# Fitting a minibinder to a surface of loops and prolines

A surface built mostly from loops poses an awkward chemical problem. Prolines and other nonpolar side chains offer something to pack against, but exposed backbone, hydroxyls and charges lie among them, and burying a polar group without a partner costs energy. Such is the site on our target, a 3D domain-containing protein from Pseudonocardiaceae.

Target sequence: MPNAVGTITFYAAEDNDPPGSREIAFPEVLHGRAGGTGTFADPLTFAAADGVFAPGTRIYVPDVKRYFILEDTCATCSGSHIDLWVGPATDSAVLDCEDALTHDDARPYEVAPPPTLPVTPGDLYRSGTCFKP

Starting minibinder, 78 residues: DEELLKILGYEESDLPEEGMAVELTDNAQEILEKLKEKYEVEEGKNKDIYYFKAGNYKVYIFKDESDGKWYLEIYEAQ

The predicted pose of the binder on its target:
Amino acid sequence: MPNAVGTITFYAAEDNDPPGSREIAFPEVLHGRAGGTGTFADPLTFAAADGVFAPGTRIYVPDVKRYFILEDTCATCSGSHIDLWVGPATDSAVLDCEDALTHDDARPYEVAPPPTLPVTPGDLYRSGTCFKP
Amino acid sequence: DEELLKILGYEESDLPEEGMAVELTDNAQEILEKLKEKYEVEEGKNKDIYYFKAGNYKVYIFKDESDGKWYLEIYEAQ
């Protein structure tokens, strides 16, 4: 059951700092750099405001049917705002995918989720294809 | 893979949706011992997480500390 509500945004290597980067603030947590598959055992990277979540916190986001793990910081985030890794793409079409996935209002997600929730494995954006909920 | 399913204690009809975790039916250590005989089982960065490749599939076996239960994930490698 979702137990948090917040702004959900997305990022890829294309719009990272610096552009093309997969570097993350907490490389010791799991992947060493932004990555993952979105399953419980191999969650995707997410970023949040420094100090809001402990590094290694796992979440589940129903909007995109994937698990994420806190491995990065988001300088523009505050509170319950989460910034979700969509993949290593550097083509500009990834930005259209991020816009398409982003809602104007706060969205539900689950902190410390159980492992048995439904999953669509893989990057949210890959080779011109954006996840469609 | 028929041999993988036999080791895991599953029939093909019992497999979960791709990537979705399901609870292991048998003792995880016994299953892992058998898997290590056939596959190159690797340990994850965190405690009690194991994974390997079987053809085009990636397989995870892990313990969820919150409930103490062992789980299986199988999905096609990206």

Every structure and outcome here is computed rather than measured, with each mutant's effect inferred from a model of the complex. Edited residues always belong to the binder, and the residues they touch belong to the target.

## The binder's third strand and nearby loops

We begin with alanine in place of Gly19, tryptophan in place of Glu73 and threonine in place of Gln78. Gly19 only grazes the target, and Gln78 hydrogen-bonds to Arg126. On the third strand, Glu73 hydrogen-bonds to Thr39 and the backbone of Phe40 and Ala41.

This mutant is predicted to lose much of its affinity, and the starting design remains the current lead. No reliable pose emerges. Tryptophan cannot accept hydrogen bonds as a carboxylate does, a plausible cause, though the other edits may contribute.

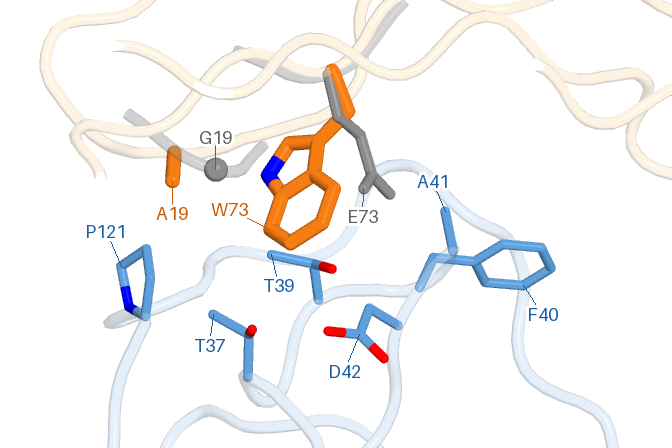
Trp73 and Ala19 overlaid on the earlier pose near target Thr39, Phe40, Ala41 and Pro121, with old side chains gray, new ones orange and target residues blue. Each close-up shows one of several predicted models, with close polar atoms joined by dashes; some don't hold up in repeat predictions, and the text doesn't count them.

Next come phenylalanine in place of Ile49, valine in place of Tyr71 and leucine in place of Glu73. Ile49 has no steady contact, Tyr71 rests on Pro115 and Thr116, and Glu73 holds the Thr39–Ala41 loop.

Seemingly, predicted affinity is far lower, and the model cannot place the binder with confidence. Leucine offers that loop no hydrogen bonds, and valine probably covers less of the proline than a ring does.

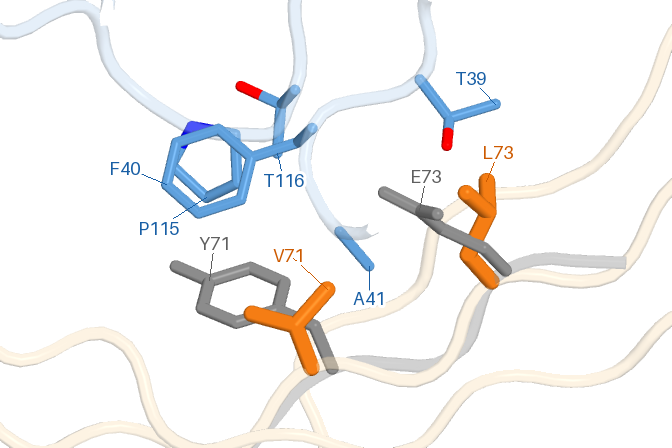
Leu73 and Val71 overlaid on the earlier pose, with target Thr39–Ala41, Pro115 and Thr116.

## The second strand and its flanking contacts

Another mutant has glutamate in place of Met20, leucine in place of Asn46 and tyrosine in place of Asp64. Met20 lies against Thr116 and Leu117, Asn46 brushes Val29 and Leu30, and Asp64 touches Pro115.

Put simply, the binder is predicted to stick more tightly, and this mutant becomes the current lead. Glu20 packs on Pro118 and Val119 and hydrogen-bonds to the Val119 backbone. Leu46 meets Leu30 and Ile69, while Tyr64 spans Phe40, Pro114 and Pro115. Better nonpolar coverage and the new bond likely outweigh hydrogen bonds lost from Lys45 and Tyr75, though no edit can be credited alone.

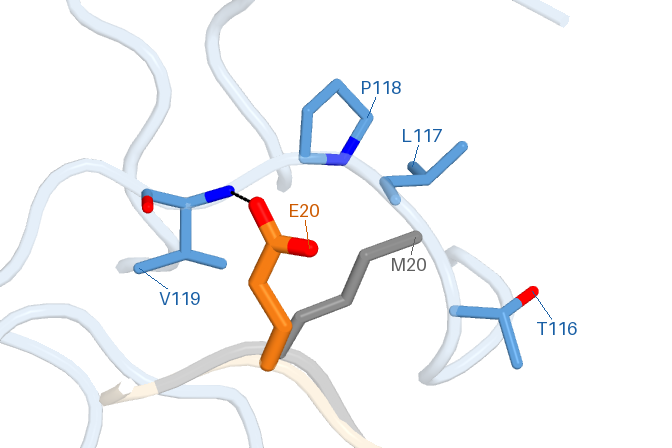
Glutamate in place of Met20, beside target Thr116–Val119.

From there we try glutamine in place of Glu18, lysine in place of Tyr64 and aspartate in place of Glu73. Glu18 skims Val119 and Pro121, Tyr64 covers Phe40 and its neighboring prolines, and Glu73 bonds to the Thr39 loop.

The predicted consequence is greatly weakened binding, with no dependable pose. Lysine brings charge to a nonpolar patch, and aspartate shortens the carboxylate's reach; either could hurt.

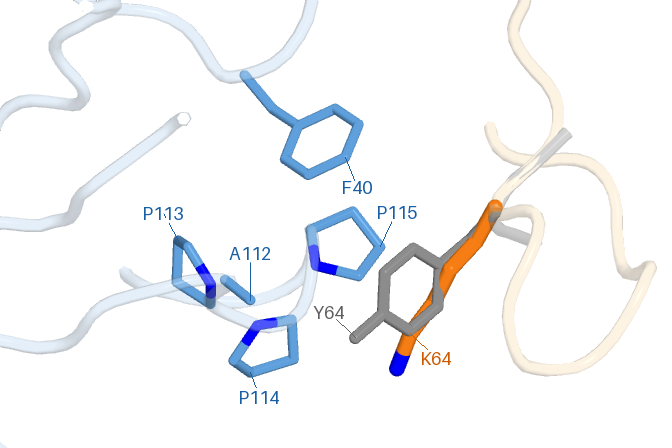
Lysine in place of Tyr64, near target Phe40 and Ala112–Pro115.

Now consider leucine in place of Glu20, aspartate in place of Lys45 and methionine in place of Phe62. Glu20 bonds to Val119, Lys45 leans on Leu30, and Phe62 sits against Phe40, Ala41 and Pro115.

Built from the current lead, this mutant is predicted to be much the weaker binder. Its pose is uncertain, but losing both a polar side chain at 20 and a flat ring at 62 is a reasonable explanation.

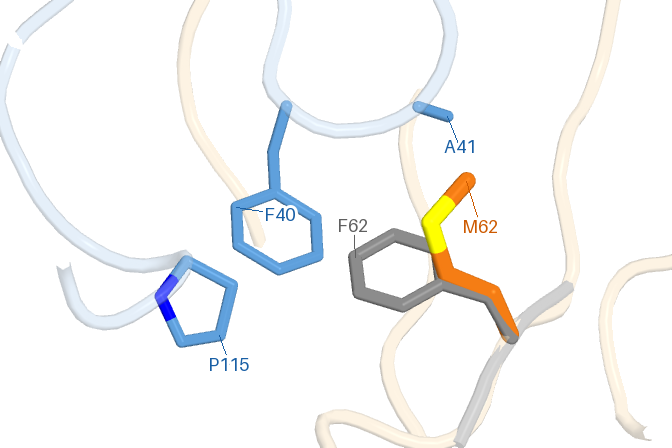
Met62 overlaid on the earlier pose, with target Phe40, Ala41 and Pro115.

The following mutant carries leucine in place of Ile49, leucine in place of Phe62 and aspartate in place of Glu73. All three original residues touch Ala41, with Phe62 also reaching Pro115 and Glu73 bonding to Thr39.

It is expected to lose affinity. Asp73 keeps the backbone hydrogen bonds but misses Thr39, Leu62 falls short of Pro115, and Leu49 barely meets the target. Glu20 also lets go of Val119. The shorter side chains seem to have suitable chemistry but too little reach.

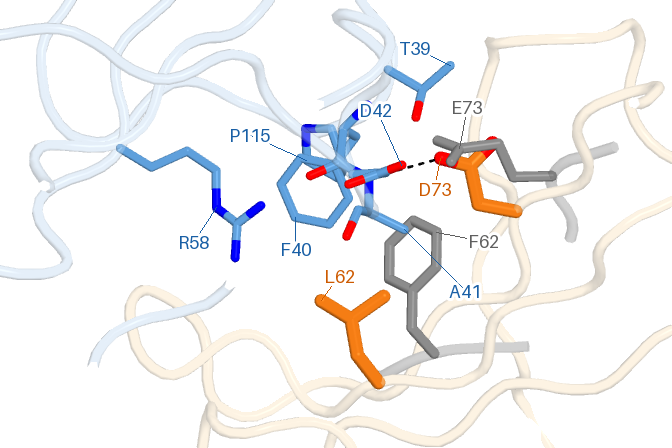
Asp73 and Leu62 beside target Thr39–Asp42, Arg58 and Pro115.

## Around the Thr39 loop and the rim

We turn to asparagine in place of Glu18, alanine in place of Val22 and valine in place of Tyr75. Glu18 hardly touches the target, Val22 makes no lasting contact, and Tyr75 packs on Thr37 and Pro121.

Affinity appears higher in the prediction, so these edits carry forward into the current lead. Val75 packs on Thr39 and Pro121, while positions 18 and 22 gain no contacts. A compact, branched side chain may fit this spot better, although indirect effects of the other edits remain possible.

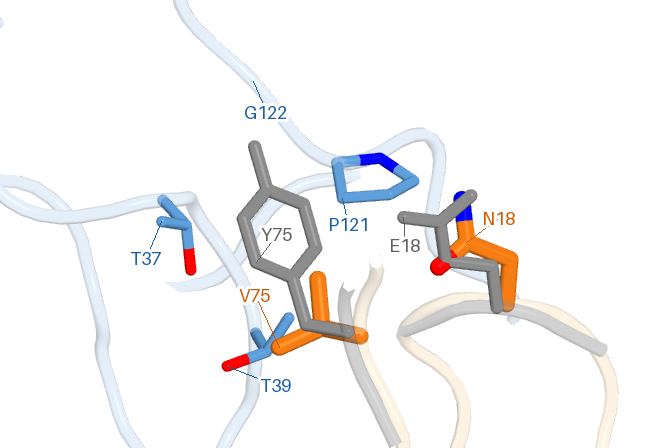
Val75 and Asn18 near target Thr37, Thr39, Pro121 and Gly122.

Next are aspartate in place of Glu17, asparagine in place of Glu40 and arginine in place of Tyr60. Neither glutamate has a steady contact, and Tyr60 packs on Ala41.

In short, the modelled binder sticks far less tightly. Arg60 forms a salt bridge with Asp42, but Val75 loses Thr39 and Pro121. An exposed ion pair competes with water and may not repay disturbed packing.

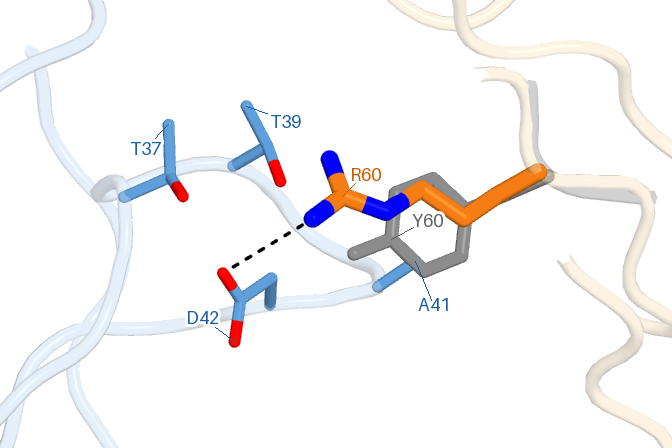
Arginine in place of Tyr60, with target Thr37, Thr39, Ala41 and Asp42.

At the rim, we test isoleucine in place of Asn18, leucine in place of Lys45 and arginine in place of Gln78. Asn18 grazes Val119 and Pro121, Lys45 touches Leu30, and Gln78 hydrogen-bonds to Arg126.

The computed result is sharply weakened binding. Ile18 and Leu45 find no new partners, Arg78 gives up the Arg126 bond, and Val75 loses its packing. Repulsion between the arginines may play a part.

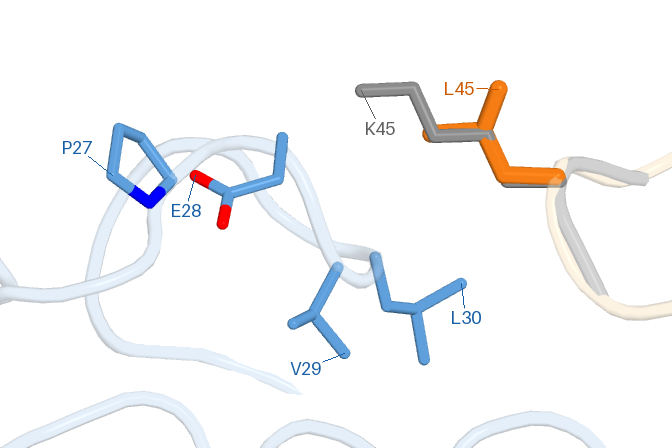
Leucine in place of Lys45, beside target Pro27–Leu30.

Then come asparagine in place of Gly19, threonine in place of Ala21 and glutamine in place of Glu73. Gly19 lightly brushes Thr39, Val119 and Pro121, Ala21 rests on Pro115, and Glu73 grips the Thr39 loop.

Against the current lead, this is predicted to be a far weaker binder. Asn19 packs on Pro121 and Thr21 bonds to the Pro115 backbone, but Gln73 barely makes contact and Glu20 loses its hold. A neutral amide may be a poor substitute for the carboxylate, or the enlarged loop residues may displace Glu20.

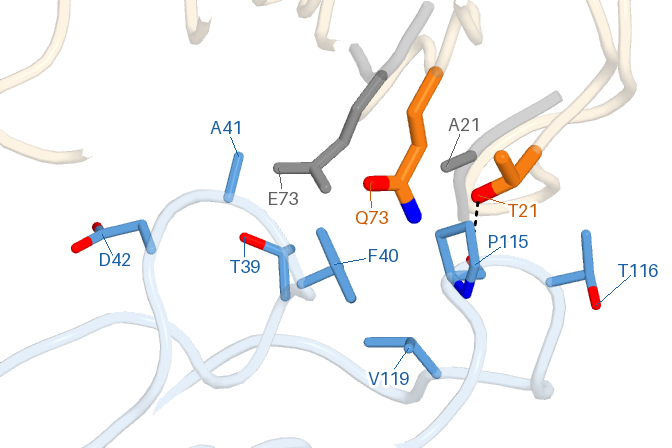
Gln73 and Thr21 with target Thr39–Asp42, Pro115, Thr116 and Val119.

Another combination puts asparagine in place of Glu40, valine in place of Ala54 and arginine in place of Tyr60. Only Tyr60 has a steady contact, with Ala41.

This mutant is predicted to lose a great deal of affinity. The Asp42 salt bridge returns, while Glu73 loses its bond to the Phe40 backbone. Arginine may unsettle its neighbors, but both Arg60 mutants also carry Asn40, so the blame cannot be separated.

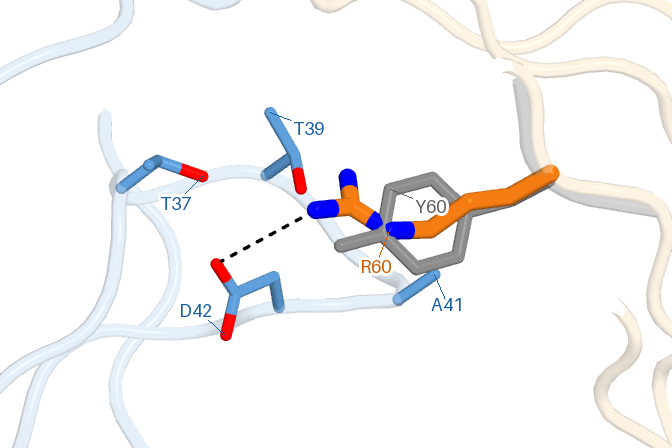
Arginine in place of Tyr60, near target Ala41, Asp42, Thr37 and Thr39.

## Across Phe40 and the proline run

Here we have leucine in place of Ile49, lysine in place of Tyr64 and lysine in place of Glu73. Ile49 now just grazes Ala41, Tyr64 covers Phe40, Pro114 and Pro115, and Glu73 bonds to the Thr39 loop.

Modelled affinity looks far lower, and no convincing pose appears. Lysine probably suits neither spot, lacking a ring at 64 and unable to accept hydrogen bonds at 73.

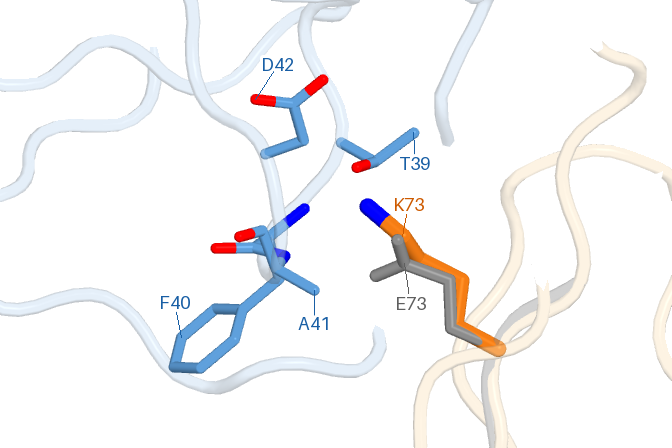
Lys73 overlaid on the earlier pose, beside target Thr39–Asp42.

Next we try arginine in place of Tyr64, phenylalanine in place of Tyr71 and lysine in place of Gln78. Both tyrosines touch Pro115, Tyr71 also meets Thr116, and Gln78 bonds to Arg126.

Simply put, the binder is expected to stick less tightly. Phe71 keeps its contacts, suggesting that the ring does the packing. Arg64 only brushes Pro115, however, and Lys78 sets a positive charge beside Arg126. Both are likely costs.

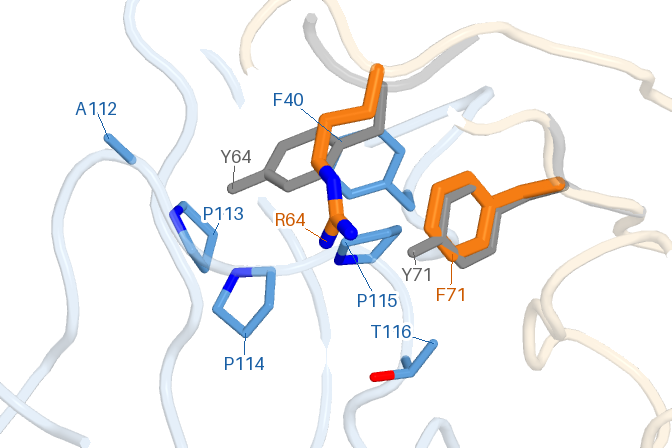
Arg64 and Phe71 with target Phe40 and Ala112–Thr116.

Consider phenylalanine in place of Leu46, methionine in place of Tyr64 and leucine in place of Glu73. Leu46 packs on Leu30 and Ile69, Tyr64 on Phe40 and the prolines, and Glu73 bonds to the Thr39 loop.

The predicted effect is severely weakened binding, without a trustworthy pose. Losing Glu73's bonds and Tyr64's ring could explain this, so it says little about phenylalanine at 46.

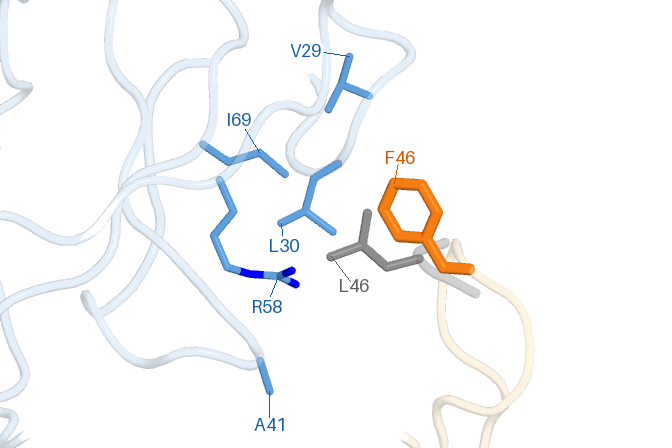
Phe46 overlaid on the earlier pose, with target Val29, Leu30, Ala41, Arg58 and Ile69.

Another mutant has valine in place of Tyr60, glutamate in place of Phe62 and aspartate in place of Glu73. The original residues converge on Ala41.

Derived from the current lead, it is computed to be much the weaker binder, and its placement is unresolved. Glu62 would put a charge against Phe40 and Pro115, probably an expensive burial, while the other edits shorten nearby side chains.

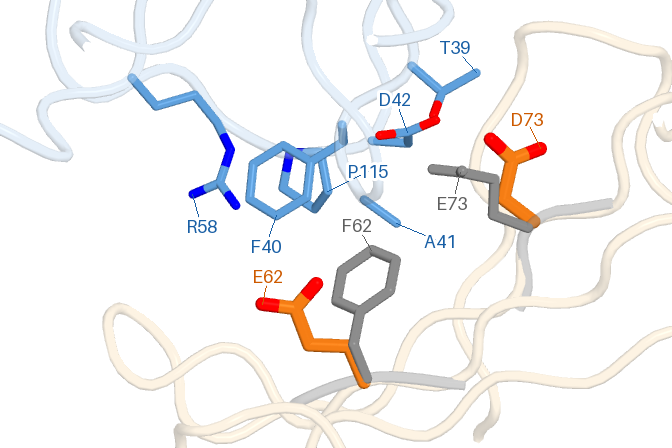
Asp73 and Glu62 overlaid on the earlier pose near target Thr39–Asp42, Arg58 and Pro115.

Now take aspartate in place of Glu20, tyrosine in place of Glu73 and asparagine in place of Val75. The glutamates bond to Val119 and the Thr39 loop respectively, and Val75 packs on Thr39 and Pro121.

The mutant is expected to lose much of its affinity, and the model settles on no clear pose. Asp20 may be too short, Tyr73 too bulky and Asn75 too polar.

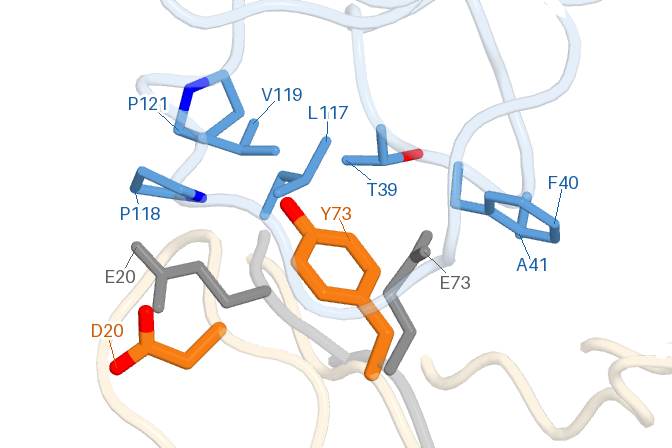
Tyr73 and Asp20 overlaid on the earlier pose, with target Thr39–Ala41, Leu117–Val119 and Pro121.

We also test proline in place of Glu20, glycine in place of Phe62 and valine in place of Tyr64. Glu20 bonds to Val119, while the two rings share Phe40 and Pro115.

Predicted affinity is evidently far lower. Pro20 touches Val119 without a hydrogen bond, Gly62 makes no steady contact, and Val64 misses Pro114. Tyr60 gains a bond to Asp42, apparently too little to offset the stripped packing.

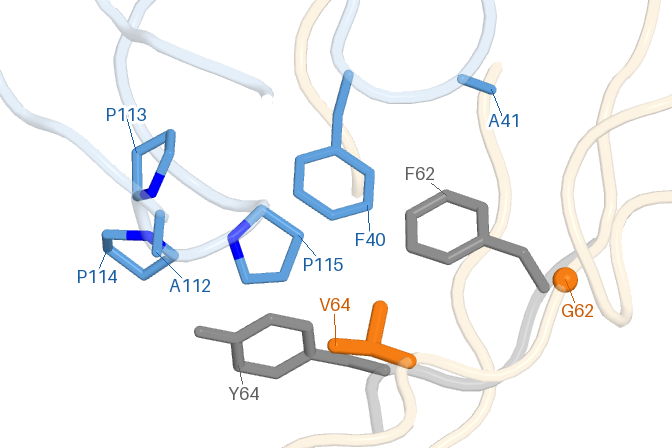
Val64 and Gly62 beside target Phe40, Ala41 and Ala112–Pro115.

## The whole interface

The best design combines Glu20, Leu46 and Tyr64 with Asn18, Ala22 and Val75. It is predicted to bind far better than the start, with a confidently modelled interface.

Final sequence: DEELLKILGYEESDLPENGEAAELTDNAQEILEKLKEKYEVEEGKLKDIYYFKAGNYKVYIFKYESDGKWYLEIVEAQ

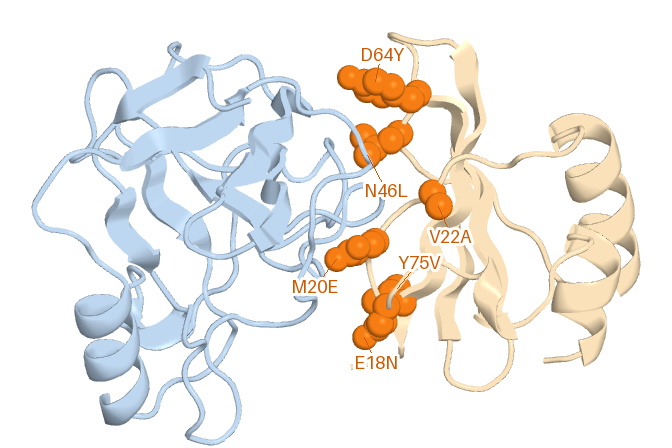
The final complex, with the target pale blue, the binder pale orange and side chains that differ from the start as orange spheres.

Because edits came in groups, individual preferences remain inferences. The predictions favor glutamate at binder position 73, long enough to bond to both target Thr39 and the Phe40–Ala41 backbone; every mutant replacing it fares worse. They also favor aromatic rings at 60, 62, 64 and 71, spread across target Phe40, Ala41 and Pro114–Thr116.

Around that center, the preferred binder has Glu20 reaching the Val119 backbone, Leu46 against Leu30 and Ile69, compact Val75 against Thr39 and Pro121, and neutral Gln78 beside Arg126. The predictions argue against charged or smaller side chains on the Phe40–proline patch, positive charge near Arg126, and pursuing a salt bridge to Asp42 at the expense of neighboring contacts.